Interviewer: What is the target?

Designer: A DUF7718 family protein from Natrialbaceae, possibly just one domain of it.

Interviewer: The target sequence is: MTDELEPVWEDWTNGTTQPTARIQQRVYYDHPIVTEFCIQLEYNRAVHYDMDQPAFREVARFDHNIAPNRGHDIREEGLHMDLFPRTEHEKKVEDFPHVPLPYAPKWCRRFLEEQYEHYLGRFEQIAGVKRPERFYD

The starting binder, an 80-residue minibinder, is: QIIILEDADGNEYEIEVDLDYLRRAAGPANSDLDEAMYLFIYLKRQIPNMSDEDLVDYLAKRYGLPLDEDQLDFFFDFFN

Co-folded model of the target and the binder:
Amino acid sequence: MTDELEPVWEDWTNGTTQPTARIQQRVYYDHPIVTEFCIQLEYNRAVHYDMDQPAFREVARFDHNIAPNRGHDIREEGLHMDLFPRTEHEKKVEDFPHVPLPYAPKWCRRFLEEQYEHYLGRFEQIAGVKRPERFYD
Amino acid sequence: QIIILEDADGNEYEIEVDLDYLRRAAGPANSDLDEAMYLFIYLKRQIPNMSDEDLVDYLAKRYGLPLDEDQLDFFFDFFN
Repeated sequence: MTDELEPVWEDWTNGTTQPTARIQQRVYYDHPIVTEFCIQLEYNRAVHYDMDQPAFREVARFDHNIAPNRGHDIREEGLHMDLFPRTEHEKKVEDFPHVPLPYAPKWCRRFLEEQYEHYLGRFEQIAGVKRPERFYD
Repeated sequence: QIIILEDADGNEYEIEVDLDYLRRAAGPANSDLDEAMYLFIYLKRQIPNMSDEDLVDYLAKRYGLPLDEDQLDFFFDFFN
């Protein structure tokens, strides 16, 4: 079942015609069980390059799958967040608190909403791009 | 398996649920909180008129949950 495949959050800076960032969410269920999720913060390079079409790239991703060999199973590994671009010294963040699995997608979304400027800034520094500055001080 | 719930008004509900399945889905190292939340989600569908507060009260007693601020947030914020 492919419920909840939609962008759930966007950030805009003044003077842009497209979002500068977004969070995408995919959650799959075998009710009441969460079988898979992906919560991903993305950066829109089109705003930097002044492109007509969006050009979203991954910045940070939480994911989970209960199927063997299908990625991360947070029941065993705990939450971790992949970082992009990856560097030799920094590929992911760990040490998140325990979050009950059914609530984990919402927790991850809120974490990214609260911390997005930090992770977007990291992406920009590594990728050599820059969002327009906010209009108000 | 059959569980019996009572709301604050004294109404009883008799619900069939596969608790072993919910425990396995919560995982071998996970807490009673994970299983309780799966049961919460299941019961919300089975008893749509029972309040979130009454369900959480039942689950807290069943699983021995301390219901600190973080745990309450997990339950009450889940469907918002």

Where is the site?

Designer: It spans the target's D30 to V34, a stretch of strand and loop, the helical I74 and R75, and a loop running from H98 into a helix bearing Y103, K106 and R110. Every structure here, and every gain, loss or tie, is a computed estimate rather than a measurement.

Interviewer: What does the replacement G27->D do?

Designer: It outperforms the starting binder in silico and becomes the working design. This loop position only grazes the target's R75, before and after, so direct contact explains little. Elsewhere, the binder's R24 gains a salt bridge to the target's D30, while binder Y21 loses its hydrogen bond there.

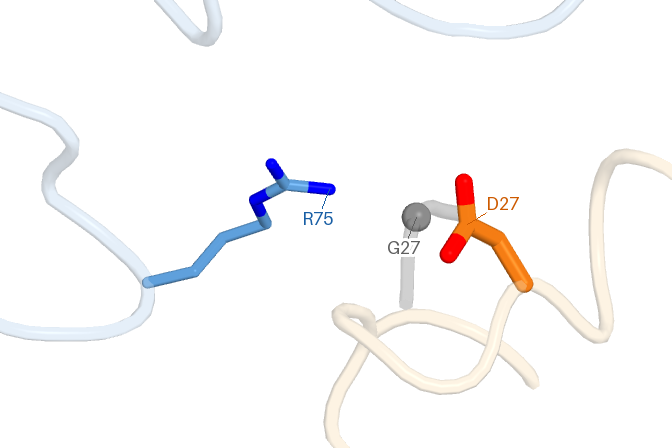
G27->D near the target's R75, with the old binder laid onto the new pose, the old side chain gray, the new one orange and target residues blue. These views use one predicted model apiece and draw its polar contacts as dashes; a bond that most other predictions lack is treated as absent in the text.

Interviewer: And Y38->F?

Designer: That underperforms badly in silico. The tyrosine, in helix 2, rests against the target's P32, I33 and P102 and hydrogen-bonds to the backbone of V34. Phenylalanine yields no reliable pose, which suggests the missing hydroxyl matters.

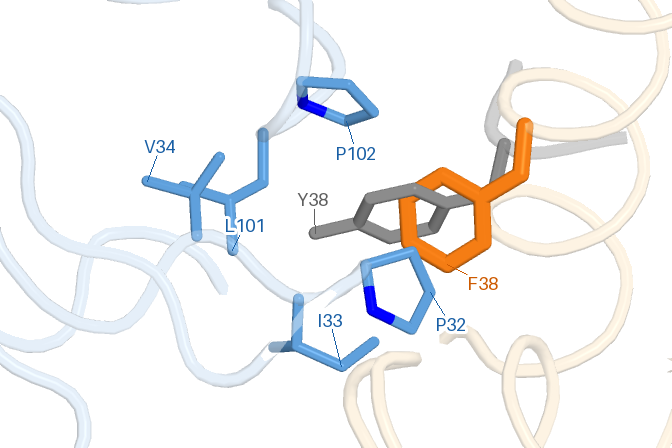
Y38->F laid onto the earlier pose, with the target's P32, I33, V34 and P102.

Interviewer: What about F79->L?

Designer: It is expected to hurt. Either side chain, in the binder's terminal loop, merely brushes the target's K106, so the contacts don't explain the loss.

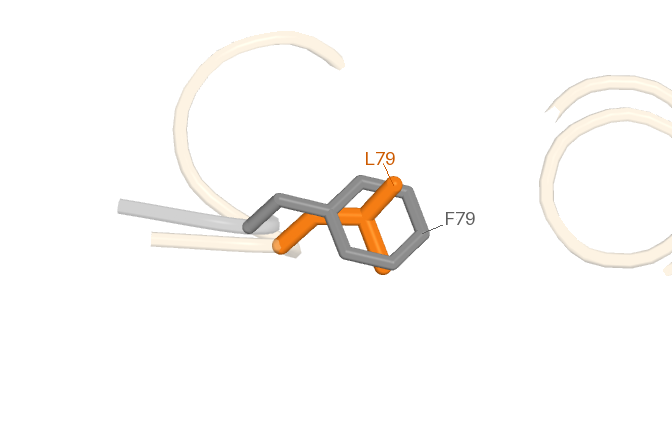
F79->L, with no target residue close enough to be drawn.

Interviewer: How do L33->T and M37->Q fare together?

Designer: The pair is expected to hurt greatly. Both originals, in helix 2, lie against the target's P100, and the methionine also reaches P102. With the replacements, the binder cannot be placed with confidence. Polar side chains may suit those nonpolar proline rings poorly, though this round can't apportion the blame.

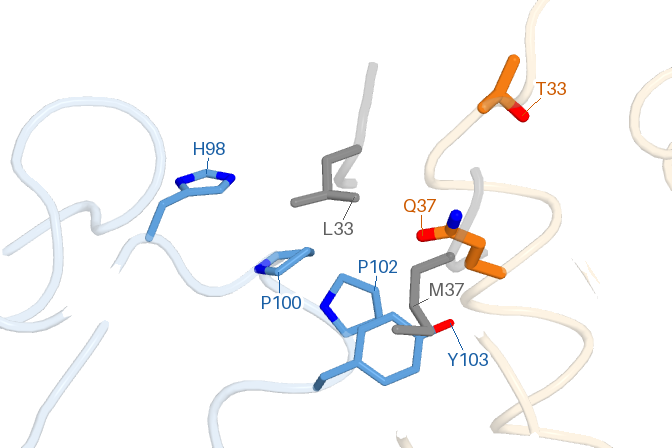
L33->T and M37->Q, with the target's H98, P100, P102 and Y103.

Interviewer: What happens with I41->P?

Designer: It underperforms by a wide margin in silico. Isoleucine meets the target's P102, whereas proline makes no lasting contact, and the binder's F74 loses the target's V99 and W107. Proline lacks a backbone amide hydrogen and may also distort helix 2.

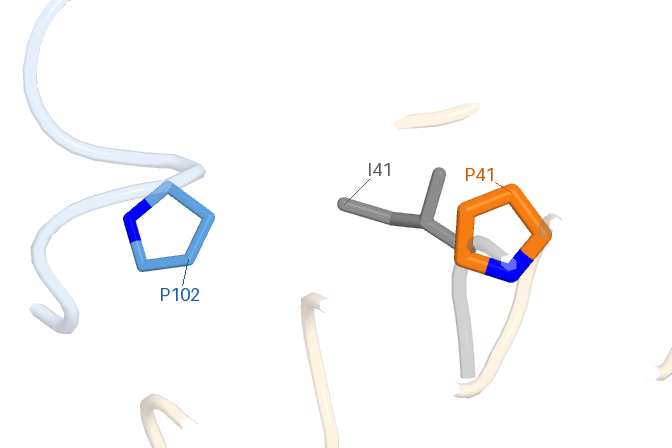
I41->P beside the target's P102.

Interviewer: And R24->Y, in helix 1?

Designer: Expect it to hurt severely. The arginine forms a salt bridge with the target's D30, hydrogen-bonds to the backbone of H31 and leans on P32 and I33. Tyrosine leaves the pose uncertain, plausibly because a neutral ring cannot supply that charge pairing.

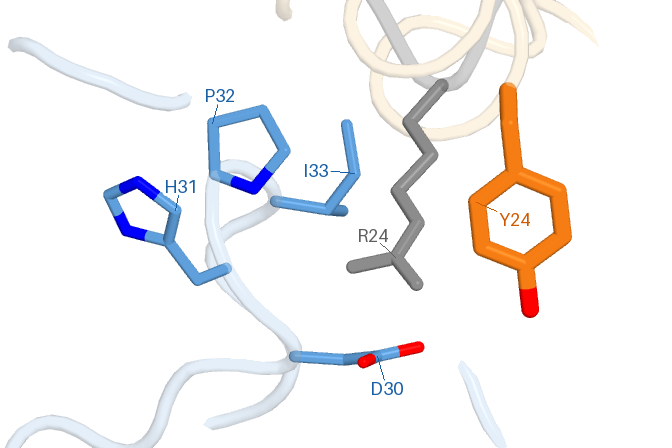
R24->Y laid onto the earlier pose, with the target's D30, H31, P32 and I33.

Interviewer: What does D34->G do?

Designer: In silico, it underperforms heavily. The aspartate, in helix 2, hydrogen-bonds to the backbone of the target's L101. Glycine gives no dependable pose, and losing the carboxylate is a likely reason.

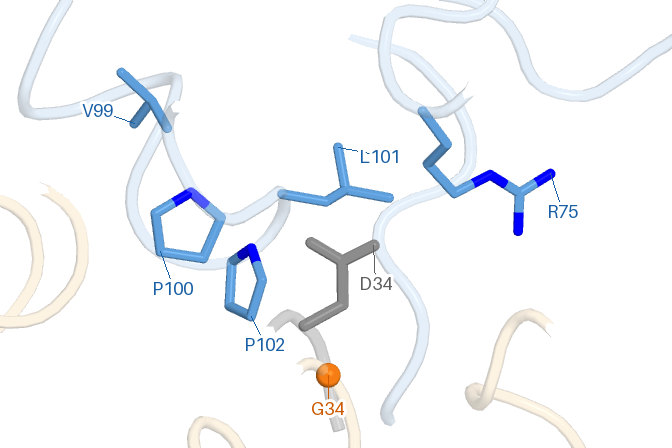
D34->G laid onto the earlier pose, with the target's R75 and V99 through P102.

Interviewer: How about Y38->V?

Designer: That is expected to hurt a great deal. Valine has neither the ring that covers the target's P32, I33 and P102 nor the hydroxyl that reaches V34, and no convincing pose emerges. Together with phenylalanine, it suggests hydrophobicity alone is insufficient here.

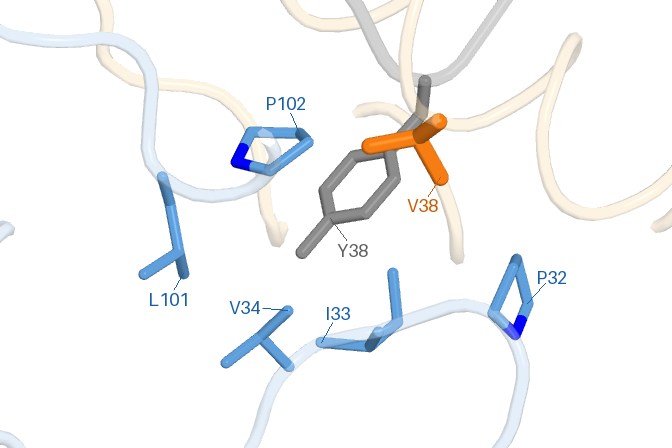
Y38->V with the target's P32, I33, V34 and P102.

Interviewer: What comes of F74->M?

Designer: It is expected to help, and it joins D27 in the working design. From helix 4, phenylalanine touches the target's V99, P100, Y103 and W107, and methionine keeps all but W107. A flexible nonpolar chain may fit this surface more comfortably, though the contacts alone show no advantage.

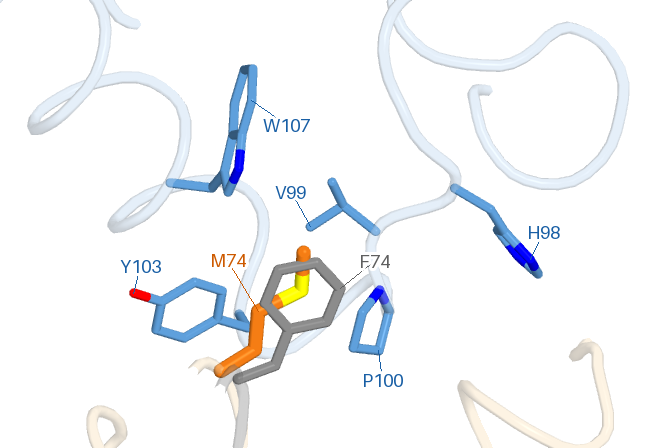
F74->M with the target's V99, P100, Y103 and W107.

Interviewer: And L33->N?

Designer: It underperforms sharply in silico. Leucine sits against the target's H98 and P100, while asparagine produces no trustworthy pose. This replacement stands alone, so it strengthens the inference from the threonine round that the position needs a nonpolar side chain.

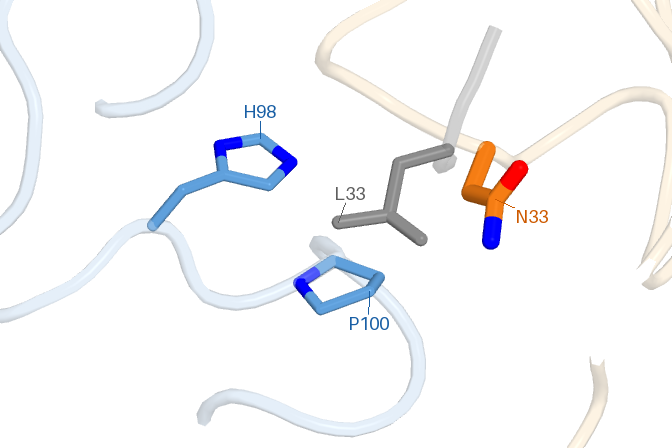
L33->N beside the target's H98 and P100.

Interviewer: What about Y21->R with N30->H?

Designer: Together they outperform the working design in silico, and both are carried forward. In helix 1, tyrosine touches the target's P32; arginine instead forms a salt bridge with the target's D30, hydrogen-bonds to the backbone of D30 and H31, and contacts I33. It takes over much of the role of the binder's R24, whose backbone now bonds to the target's R75.

In the binder's loop, N30 hydrogen-bonds to that same R75, whereas H30 bonds to and rests against the target's H98. Either replacement, or both, could account for the gain.

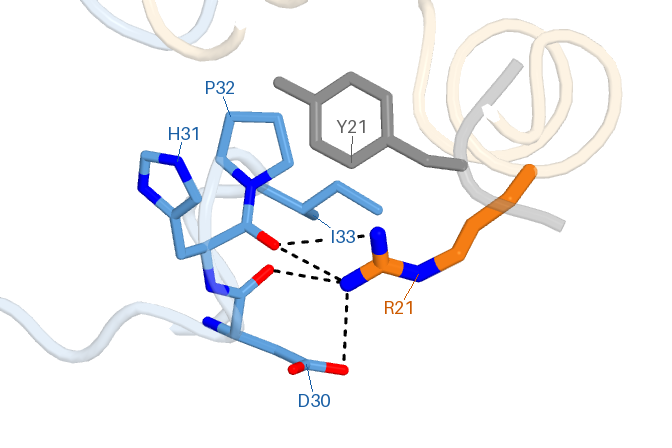
Y21->R with the target's D30 through I33, the old binder laid onto the new pose.

Interviewer: How does F78->M fare?

Designer: It roughly ties in silico, so the working design keeps phenylalanine. That helix 4 residue contacts the target's P102 and Y103, and its backbone hydrogen-bonds to K106. Methionine retains only Y103, while the binder's D34 picks up P102. The position seems to tolerate another large nonpolar side chain.

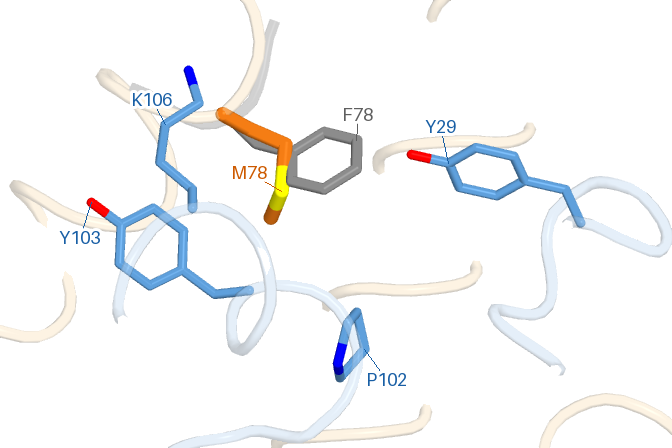
F78->M with the target's Y29, P102, Y103 and K106.

Interviewer: And I41->M?

Designer: It underperforms in silico. Isoleucine now spans the target's P32 and P102, but methionine trades P102 for Y29. The binder's H30 and D34 also lose their hydrogen bonds to the target's H98. Proline gives up P102 too, so holding that contact may be what suits isoleucine here.

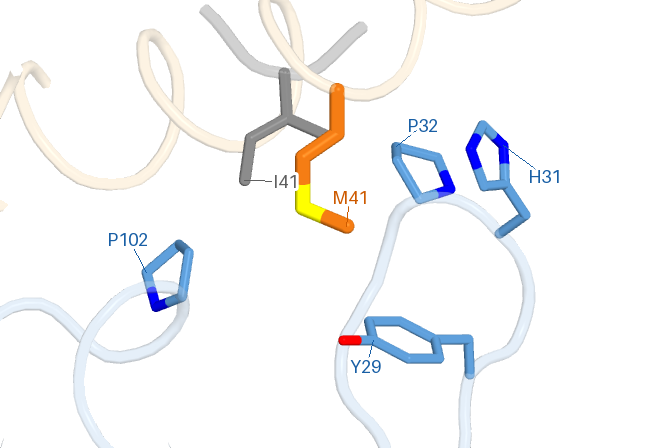
I41->M with the target's Y29, H31, P32 and P102.

Interviewer: What does D34->P do?

Designer: It is expected to hurt badly. In this working design, the aspartate hydrogen-bonds to the target's H98 as well as the L101 backbone. Proline holds no consistent contact, and the binder's H30 loses its bond to H98 too. The carboxylate is again missing, and helix strain may add to the cost.

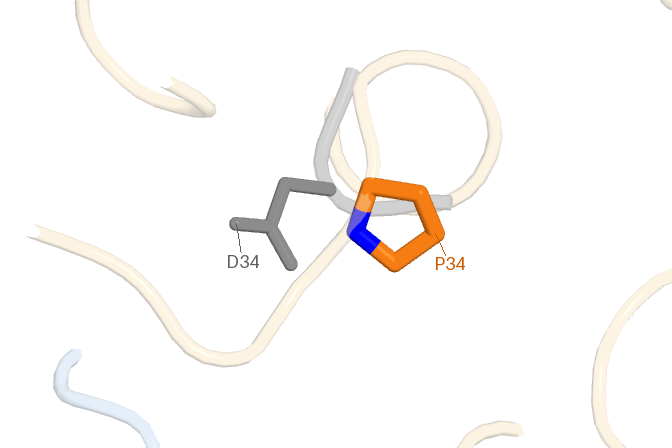
D34->P, the old binder laid onto the new pose, with no target residue close enough to be drawn.

Interviewer: And D34->N?

Designer: That underperforms drastically in silico. Asparagine is nearly the same size, yet gives no reliable pose in place of the bonds to the target's H98 and L101. It swaps a charged oxygen for a neutral hydrogen-bond donor, so all the replacements here point to a need for the carboxylate.

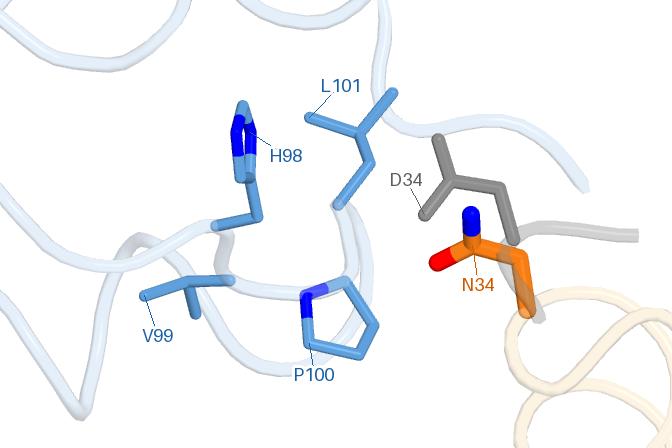
D34->N with the target's H98 through L101.

Interviewer: What happens with R21->Y and D27->E together?

Designer: They are expected to hurt considerably. Tyrosine still hydrogen-bonds to the target's D30 and touches I33, but loses the salt bridge and backbone bonds. The binder's D27, which by now lies against the target's R75 and H98, gives way to a longer glutamate that only skims R75. Both changes remove contacts, so neither can be singled out.

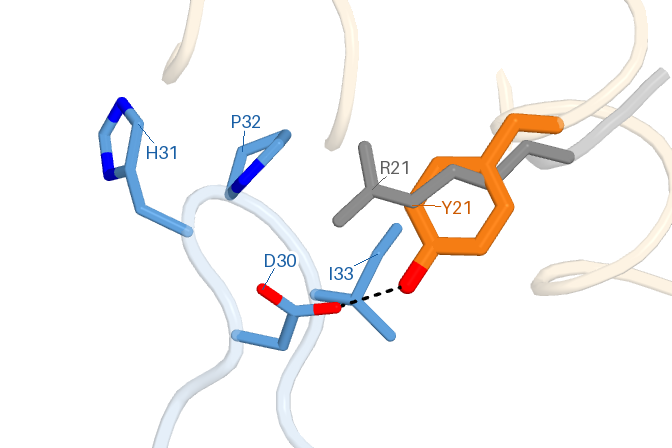
R21->Y with the target's D30, H31, P32 and I33.

Interviewer: How about A26->L?

Designer: In silico, it underperforms by a long way. This loop alanine makes only glancing contact with the target's R75 and L101, and leucine leaves the binder without a credible pose. There may be no room for the extra bulk.

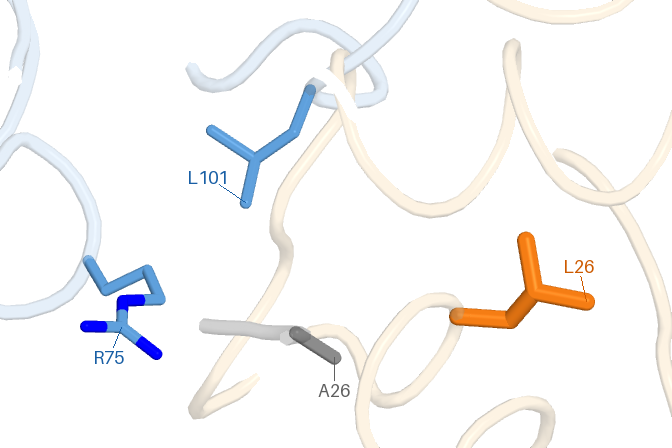
A26->L laid onto the earlier pose, with the target's R75 and L101.

Interviewer: And A25->E with Y42->E?

Designer: The combination is expected to hurt greatly. In helix 1, E25 keeps alanine's contact with the target's I33 and adds a salt bridge and backbone hydrogen bond to R75. In helix 2, E42 exchanges tyrosine's packing against the target's P32 for a hydrogen bond to H31. The binder's R21 and L22 also lose the target's I33. The new polar bonds apparently don't repay the lost packing, though each replacement's share is unknown.

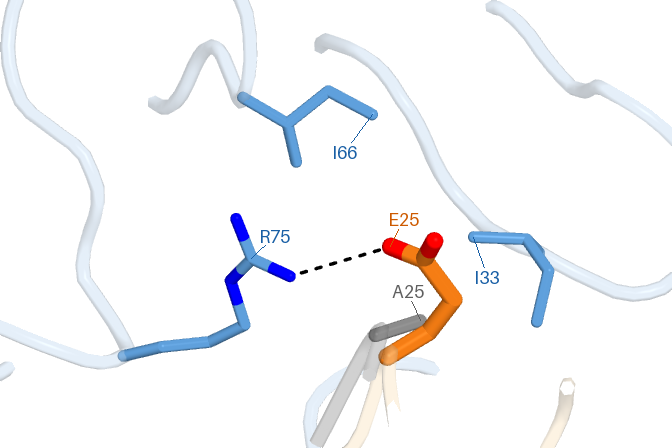
A25->E with the target's I33, I66 and R75.

Interviewer: What about Y42->H?

Designer: It underperforms in silico. Both rings lie against the target's P32, so the contacts give no clear reason. The smaller, more polar histidine may cover the proline less well.

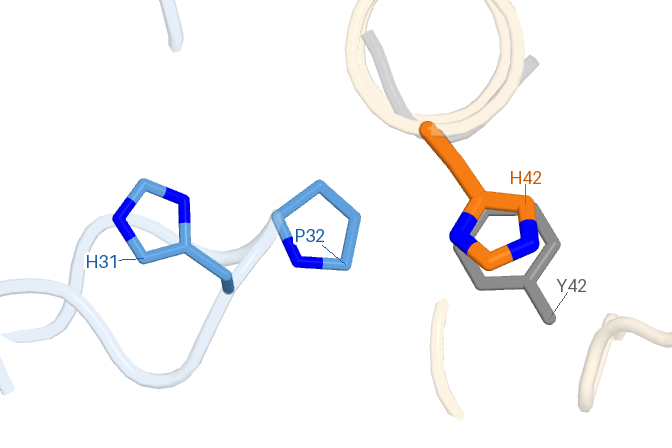
Y42->H beside the target's H31 and P32.

Interviewer: Which design comes out best overall?

Designer: The one carrying Y21->R, G27->D, N30->H and F74->M. It far outperforms the starting binder in silico, and its interface is predicted with confidence.

Its sequence is: QIIILEDADGNEYEIEVDLDRLRRAADPAHSDLDEAMYLFIYLKRQIPNMSDEDLVDYLAKRYGLPLDEDQLDMFFDFFN

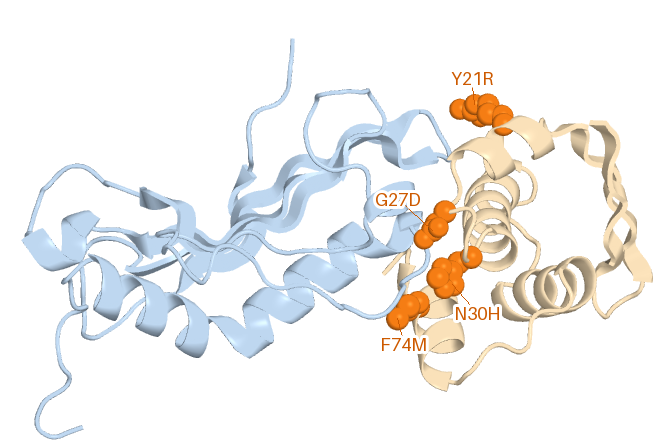
The whole final complex, with the target pale blue, the binder pale orange and side chains that differ from the start as orange spheres.

Interviewer: So what does this target want from a binder?

Designer: The predictions favor nonpolar cover for the target's P32, I33, P100 and P102, supplied largely by helix 2. On the binder, that means leucine at 33, isoleucine at 41 and tyrosines at 38 and 42, with the hydroxyl kept at 38. Binder M37 belongs to that surface, though it is never changed alone. In helix 4, they prefer methionine at 74 and accept phenylalanine or methionine at 78, both facing the target's Y103.

Among polar contacts, they favor binder D34 against the target's H98 and L101 backbone, and a helix 1 arginine paired with the target's D30. Binder D27 is favored over glycine, while the evidence for R21 and H30 comes from paired replacements. Binder R45 bonds to the target's H31, and binder D77 to its K106 and R110, but neither is tested.

On the binder, the predictions argue against bulk at 26, proline in helix 2, polar residues at 33, losing the carboxylate at 34, and trading nonpolar packing for extra polar bonds.